Researcher: The target is the sporulation-specific cell division protein SsgB from Streptomyces: MLVRLVGTDEVDLPLPTDLRYDIADPYAVCMTFYLGPHATTQWVLGRDLLMSGQQRLTGLGDVRAWPSRRLGVSKVCISIGPLDEAVVLEARALALDAFLRRTLDLVPLGTEHRHLDMDDIADRLLSAPGEPHP

The starting minibinder is: LKKREGKTATEVLEELFEERPNLPYPSVYESIVRFFEELFEVMRKKAKGNPEKERRLRELIDAFYYNFILPRRLQ

The predicted pose of the binder on its target:
Amino acid sequence: MLVRLVGTDEVDLPLPTDLRYDIADPYAVCMTFYLGPHATTQWVLGRDLLMSGQQRLTGLGDVRAWPSRRLGVSKVCISIGPLDEAVVLEARALALDAFLRRTLDLVPLGTEHRHLDMDDIADRLLSAPGEPHP
Amino acid sequence: LKKREGKTATEVLEELFEERPNLPYPSVYESIVRFFEELFEVMRKKAKGNPEKERRLRELIDAFYYNFILPRRLQ
């Protein structure tokens, strides 16, 4: 899909973007941005953040998402980075919604834990009180 | 740190202990609550009969309540 890199000053750059969802990492969505032939950047975002950001300003710290409208078209904006250096991305709301709905067909809300190795997670957390793992 | 290969359940817990993100979204909230409920039940079974692990579990449950549950109830 195409995401728009928002340049409030001079240039809005269309940015080829892949969205990927892996059921082995059921709380996360991976966005891969293709800046050029040898320039890619990946962001891993909470699926829950993106879903809520379709409806209202969501997030804290370095990652925020909110609904927007531009030229009568519904968008979802994603801000990544500290506020004074944030990169703002704009995705079409319908495309993001279609993707997120497909992820929900694979792993419904509230069932994400079933796709994780809870025994392994529990063992790691119970064995070390502050520095459990490398 | 903004760039990640994907979040595991362990990474989610570590963020809750260190950053305390604001997550007051009802539908999203339920999936997180279900995750921790299932995780704590597994941990309770593994900690049974081991006082040190039982104490560790109580500490983790308290941290979840303080950092995640309580802020939502106060909103």
């Amino acid at each position: 899909m195409l995401v728009r890199l928002v340049g409030t000053d001079e240039v809005d750059l269309p940015l080829p973007t892949d969205l990927r969802y892996d059921i082995a990492d059921p709380y996360a969505v991976c966005m891969t941005f293709y800046l050029g032939p040898h320039a890619t950047t990946q962001w891993v975002l909470g699926r829950d953040l993106l879903m809520s950001g379709q409806q209202r300003l969501t997030g804290l710290g370095d990652v925020r998402a909110w609904p927007s409208r531009r030229l009568g078209v519904s968008k979802v904006c994603i801000s990544i980075g500290p506020l004074d250096e944030a990169v703002v991305l704009e995705a079409r709301a319908l495309a993001l919604d279609a993707f997120l709905r497909r992820t929900l067909d694979l792993v419904p809300l509230g069932t994400e834990h079933r796709h994780l190795d809870m025994d392994d997670i529990a063992d790691r957390l119970l064995s070390a009180p502050g520095e459990p793992h490398p | 740190l903004k760039k990640r290969e994907g979040k595991t359940a362990t990474e989610v817990l570590e963020e809750l202990f260190e950053e305390r993100p604001n997550l007051p979204y009802p539908s999203v909230y339920e999936s997180i609550v279900r995750f921790f409920e299932e995780l704590f039940e597994v941990m309770r079974k593994k900690a049974k009969g081991n006082p040190e692990k039982e104490r560790r579990l109580r500490e983790l449950i308290d941290a979840f309540y303080y950092n995640f549950i309580l802020p939502r109830r106060l909103q």

Modeller: All structures and binding effects here come from computation, not measurement.

Researcher: The first candidate changes the binder's K to Q at position 7, E to D at 38, L to K at 39 and L to I at 57. Would you predict a stronger or weaker binder?

Modeller: The start has no reliable pose, so its contacts are unknown. The prediction is weaker, and the candidate cannot be placed either.

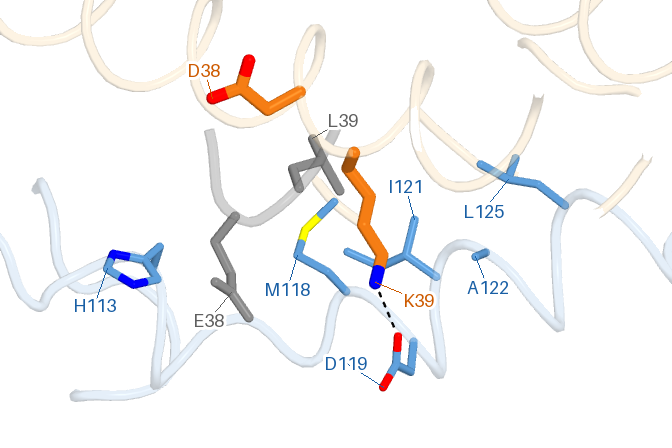
L to K at 39 and E to D at 38 near target H113, M118 and I121, with old side chains gray, new ones orange and target residues blue. Only one of the repeated predictions is pictured each time, with dashes for its possible hydrogen bonds; the description keeps to bonds found in a majority of the models.

Researcher: How do K to T at position 2, Y to T at 25 and S to A at 31 affect the computed favourability of binding?

Modeller: It goes down. With no trustworthy pose before or after, contacts offer no explanation.

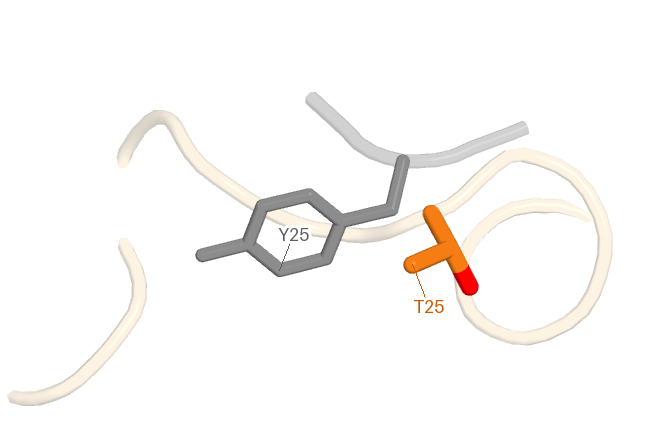
Y to T at 25, with no target residue close enough to draw.

Researcher: What is your estimate for V to I at position 28 and M to I at 43, both in helix 2?

Modeller: They roughly preserve binding, by this estimate. Placement stays uncertain, and the start remains the running best.

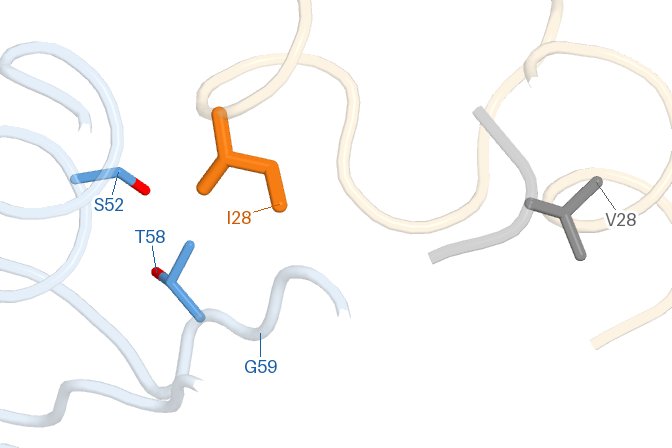
V to I at 28, with target S52, T58 and G59.

Researcher: Is F to L at position 35, in helix 2, tolerated without loss of predicted affinity?

Modeller: Yes, it even improves, giving a new running best. A confident pose appears, with L35 against target Y27, H113 and M118. Leucine probably fits this largely nonpolar patch better than a bulky, rigid ring.

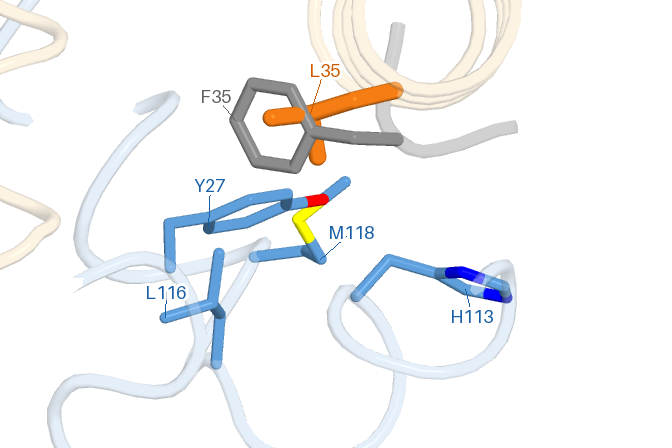
F to L at 35, with target Y27, H113, L116 and M118.

Researcher: Next come R to L at position 4, which has no lasting contact, and S to G at 27, which grazes target D48 and S52. Stronger or weaker?

Modeller: Neither; predicted binding is comparable, so both are dropped. The pose shifts, and neither new residue holds a contact, suggesting little depended on these side chains.

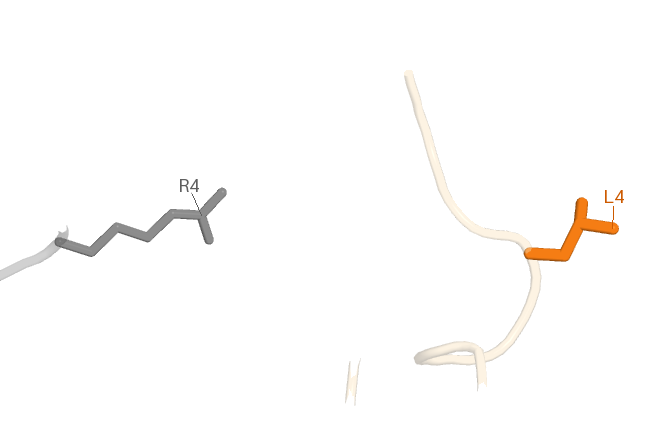
R to L at 4, with no target residue within drawing range.

Researcher: Take L to V at position 1, E to Q at 5, L to E at 39 and R to K at 56. L1 is free, E5 brushes target Q42, and L39 rests on target M118, I121 and A122. R56, in helix 3, hydrogen-bonds to the target's L125 backbone and touches L126. What happens to favourability?

Modeller: It falls sharply in the prediction, and no dependable pose remains. Burying a charge at 39 or losing arginine's reach could each be responsible.

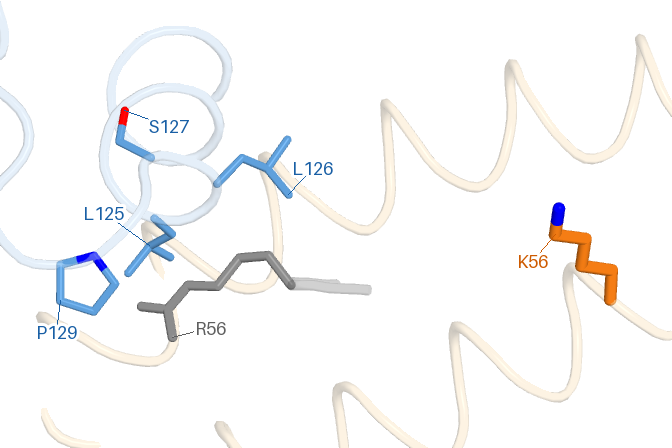
R to K at 56, overlaid on the earlier pose beside target L125 and L126.

Researcher: What about K to F at position 3, P to Y at 24, E to N at 38 and M to E at 43? The first two make no steady contact; E38 meets target H113, and M43 lies on target A122, L125 and L126.

Modeller: They weaken binding greatly, by this estimate, leaving the pose uncertain. Glutamate facing the target's leucines is a plausible cause, though not isolated.

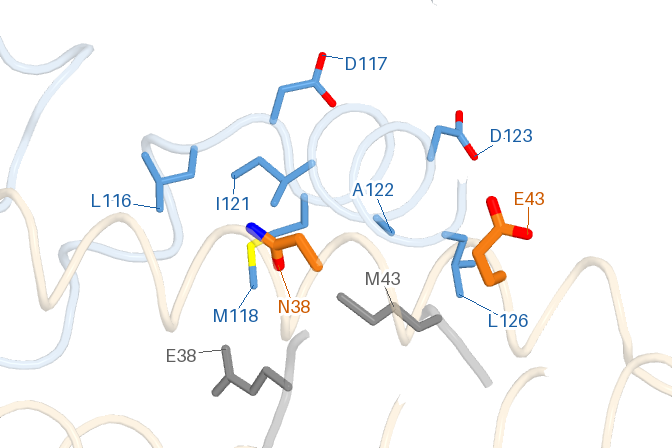
M to E at 43 and E to N at 38, overlaid on the earlier pose near target M118, A122 and L126.

Researcher: Is L to E at position 35 tolerated, where leucine contacts target Y27, H113 and M118?

Modeller: No, predicted affinity is lost, as is the defined pose. Given the phenylalanine result, this site seems to need both nonpolar character and moderate size.

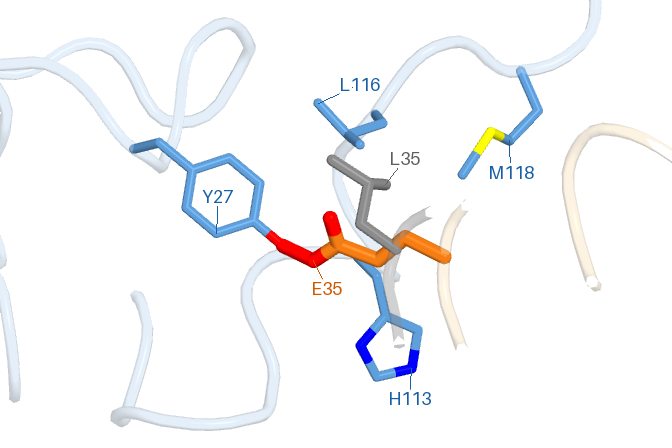
L to E at 35, with target Y27, H113 and M118.

Researcher: Would N to P at position 22, a loop residue without stable target contact, make a stronger or weaker binder?

Modeller: Weaker, as modelled, with no reliable pose. Contacts don't explain it; proline may constrain this design's loop awkwardly.

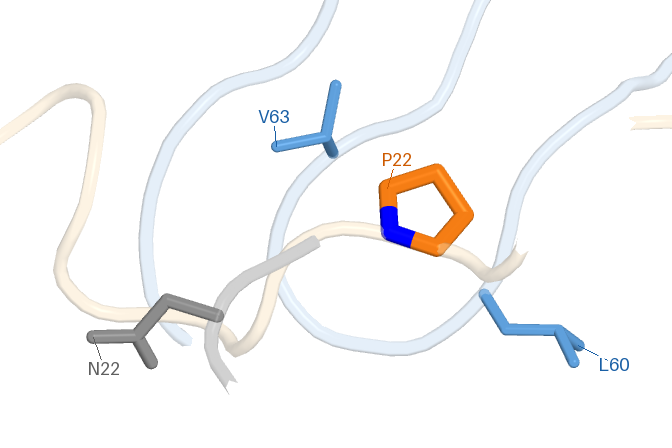
N to P at 22, overlaid on the earlier pose with target L60 and V63.

Researcher: Consider K to L at position 7, L to Y at 39 and V to A at 42. K7 is free, L39 sits on target M118, I121 and A122, and V42 skims target M118, D119 and A122. How does favourability respond?

Modeller: The computed value goes down, and placement becomes doubtful. Tyrosine may crowd the surface leucine fits, or alanine may leave a gap.

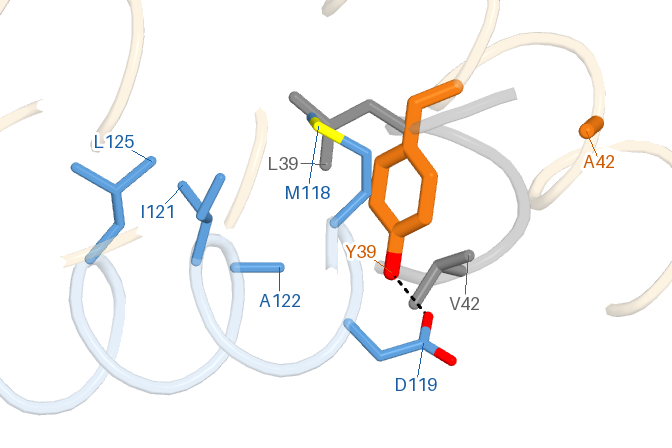
L to Y at 39 and V to A at 42, with target M118, I121 and A122.

Researcher: Your estimate for K to E at position 3, T to E at 8, P to K at 24 and E to D at 38? Only E38 has a steady contact, with target H113.

Modeller: Binding is preserved, by this estimate, though in a different pose. The shorter D38 just reaches target H113 and M118, and the others stay uninvolved. None is kept.

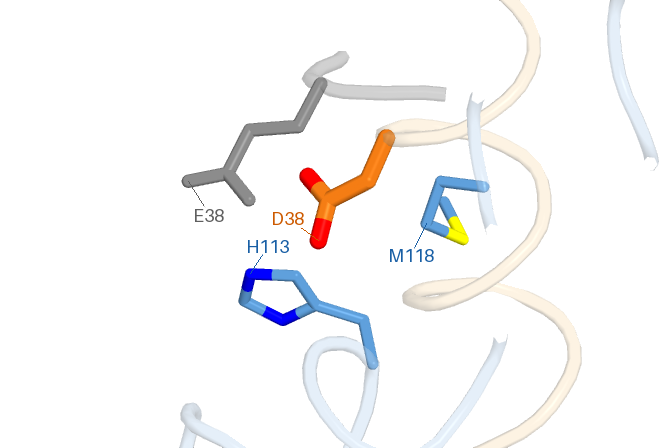
E to D at 38, with target H113 and M118.

Researcher: Are T to E at position 8, V to A at 12, P to F at 21 and F to M at 36 tolerated? None of the old residues steadily touches the target.

Modeller: Yes, and predicted affinity improves, so all join the running best. In a changed pose, F21 meets target Y27 and A12 brushes target L125; E8 and M36 hold no contact. The aromatic pairing may help, but its share is unknown.

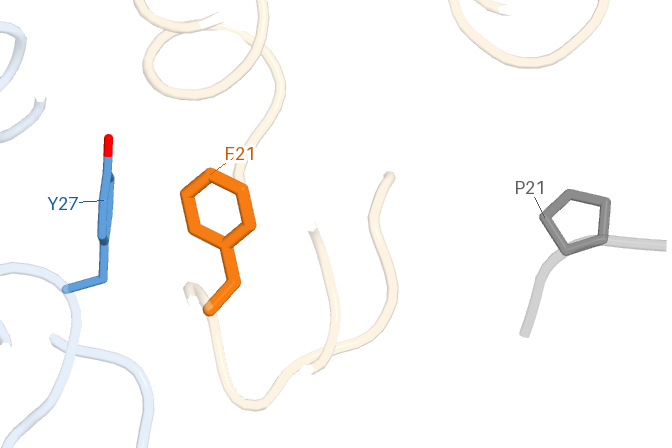
P to F at 21, with target Y27.

Researcher: Now R to Y at position 4, F to G at 21 and R to L at 56. R4 grazes target P129 and G130, F21 touches target Y27, and R56 engages the target's L125 backbone and L126. Stronger or weaker?

Modeller: Much weaker in the prediction, without a credible pose. Glycine removes the ring and leucine's side chain cannot hydrogen-bond; either could matter.

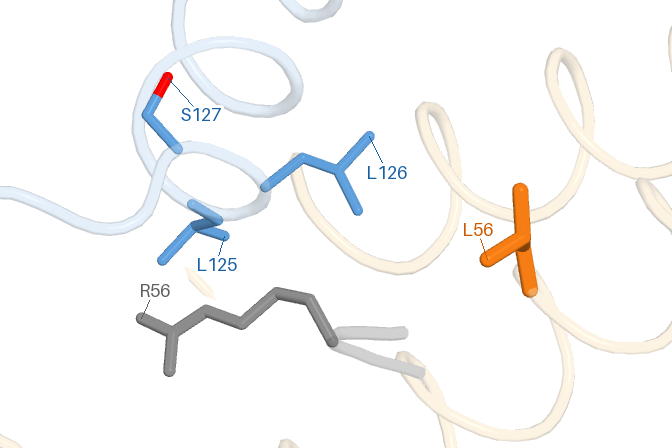
R to L at 56, overlaid on the earlier pose with target L125, L126 and S127.

Researcher: How is favourability affected by M to L at position 43, which covers target A122, L125 and L126?

Modeller: It is essentially unaffected in the model, so methionine stays. Leucine covers the same residues, while binder R20 gains target L116 and binder L39 gains target L125. Either hydrophobic side chain apparently serves.

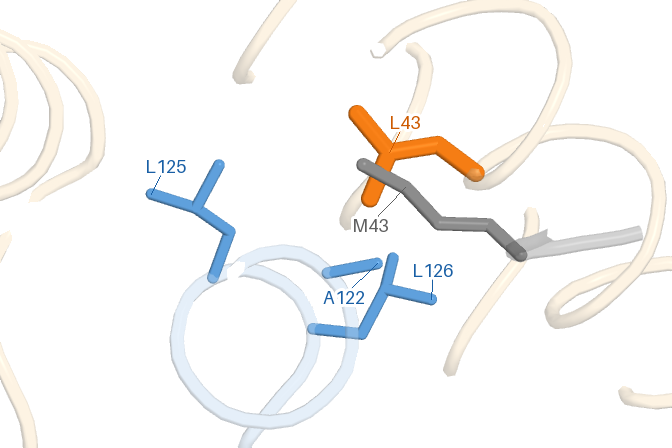
M to L at 43, with target A122, L125 and L126.

Researcher: How would you estimate G to K at position 6, which skims target P129 and G130, plus E to D at 38, beside target H113?

Modeller: Binding should be preserved, and neither is adopted. K6 loses its contacts, D38 lightly touches target H113 and M118, and binder E8 picks up target P129, apparently minor exchanges.

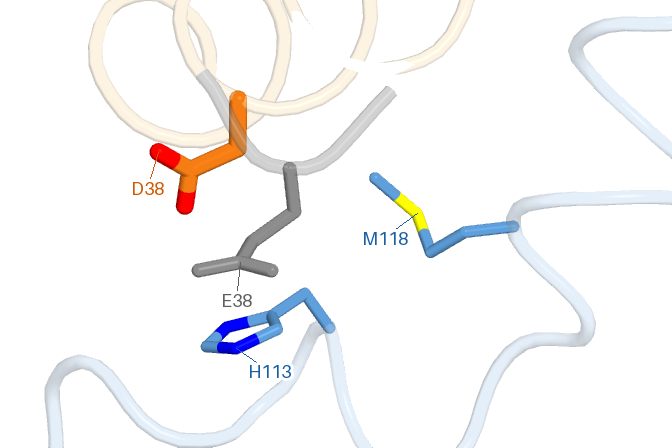
E to D at 38, beside target H113 and M118.

Researcher: Are K to R at position 7, L to N at 39, K to Y at 46 and E to D at 52 tolerated? K7 brushes target P129, and L39 contacts target M118, I121 and A122. K46 touches target A122 and forms salt bridges with D119 and D123; E52 sits near the target's like-charged E131.

Modeller: No, predicted affinity drops steeply and the pose becomes unreliable. Losing the salt bridges and making 39 polar are both likely costs.

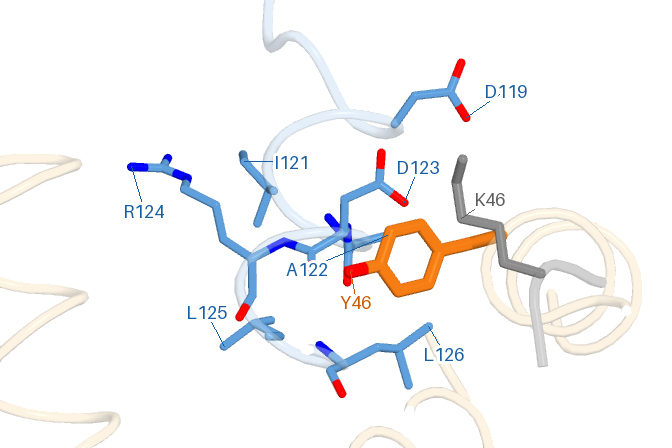
K to Y at 46, overlaid on the earlier pose with target D119, A122 and D123.

Researcher: Would S to A at position 31, against target Y27, with E to D at 38, against target H113, be stronger or weaker?

Modeller: Far stronger, as predicted; this becomes the running best. The pose shifts: A31 contacts target Y27 and A28, while D38 hydrogen-bonds to Y27 and touches H113, despite the target's like-charged E112 nearby. Binder R20 gains a salt bridge to target D25, E30 reaches target L49, and E8 meets target P129. Both mutations appeared in earlier candidates without benefit, so they may depend on each other or on the surrounding sequence.

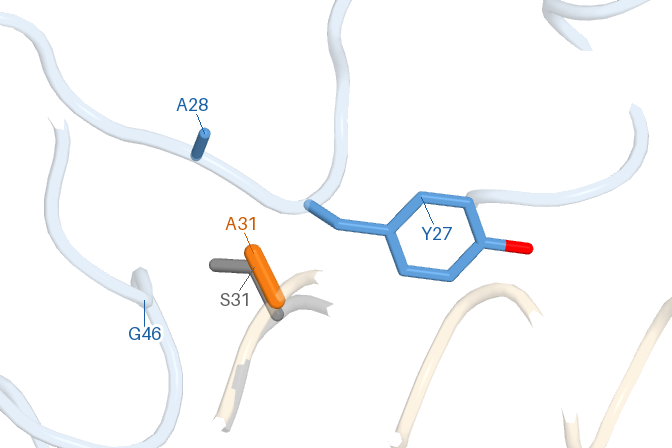
S to A at 31, with target Y27, A28 and G46.

Researcher: How do K to S at position 2, N to P at 22 and V to A at 28 affect favourability? Only V28 holds a contact, packing on target V44 with a backbone-to-backbone hydrogen bond.

Modeller: It goes up in the prediction, and all are kept. A28 retains both interactions, while S2 and P22 stay free, so contacts don't explain the gain. Proline alone was unfavourable earlier, so context probably matters.

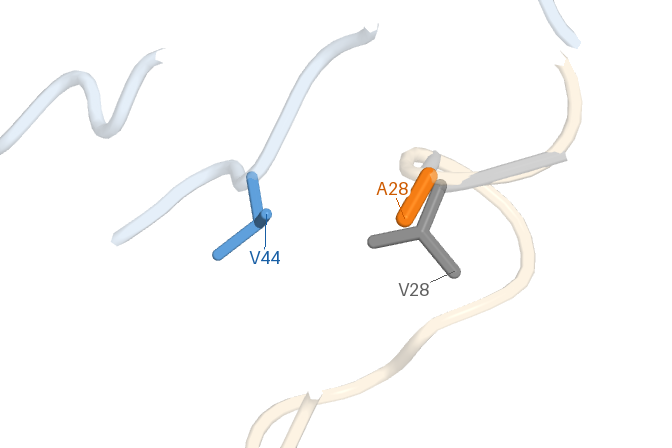
V to A at 28, with target V44.

Researcher: Which design is best overall?

Modeller: That last candidate, with a confident interface and far better predicted binding than the start: LSKREGKEATEALEELFEERFPLPYPSAYEAIVRLMEDLFEVMRKKAKGNPEKERRLRELIDAFYYNFILPRRLQ

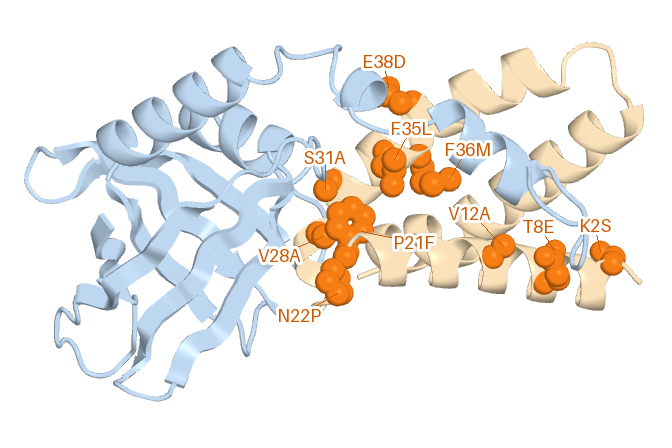
The final complex, target pale blue and binder pale orange, with side chains differing from the start as orange spheres.

Researcher: What does this target want from a binder?

Modeller: The predictions favor a hydrophobic face on binder helix 2: leucine at 35 against target Y27 and M118, leucine at 39 along target M118 to L125, and methionine or leucine at 43 against target A122, L125 and L126. Alanine at 31 with aspartate at 38 suits target Y27, and alanine at 28 suffices for the backbone bond to target V44.

Around that core, they favor complementary polar groups: binder K46 with target D119 and D123, R34 with D48 and E112, R20 with D25, and R56 with the L125 backbone. Only some of these are probed by mutations.

Avoid phenylalanine or glutamate at 35. Evidence from combined mutations also argues against polar or aromatic residues at 39, glutamate at 43, and replacing K46 or R56.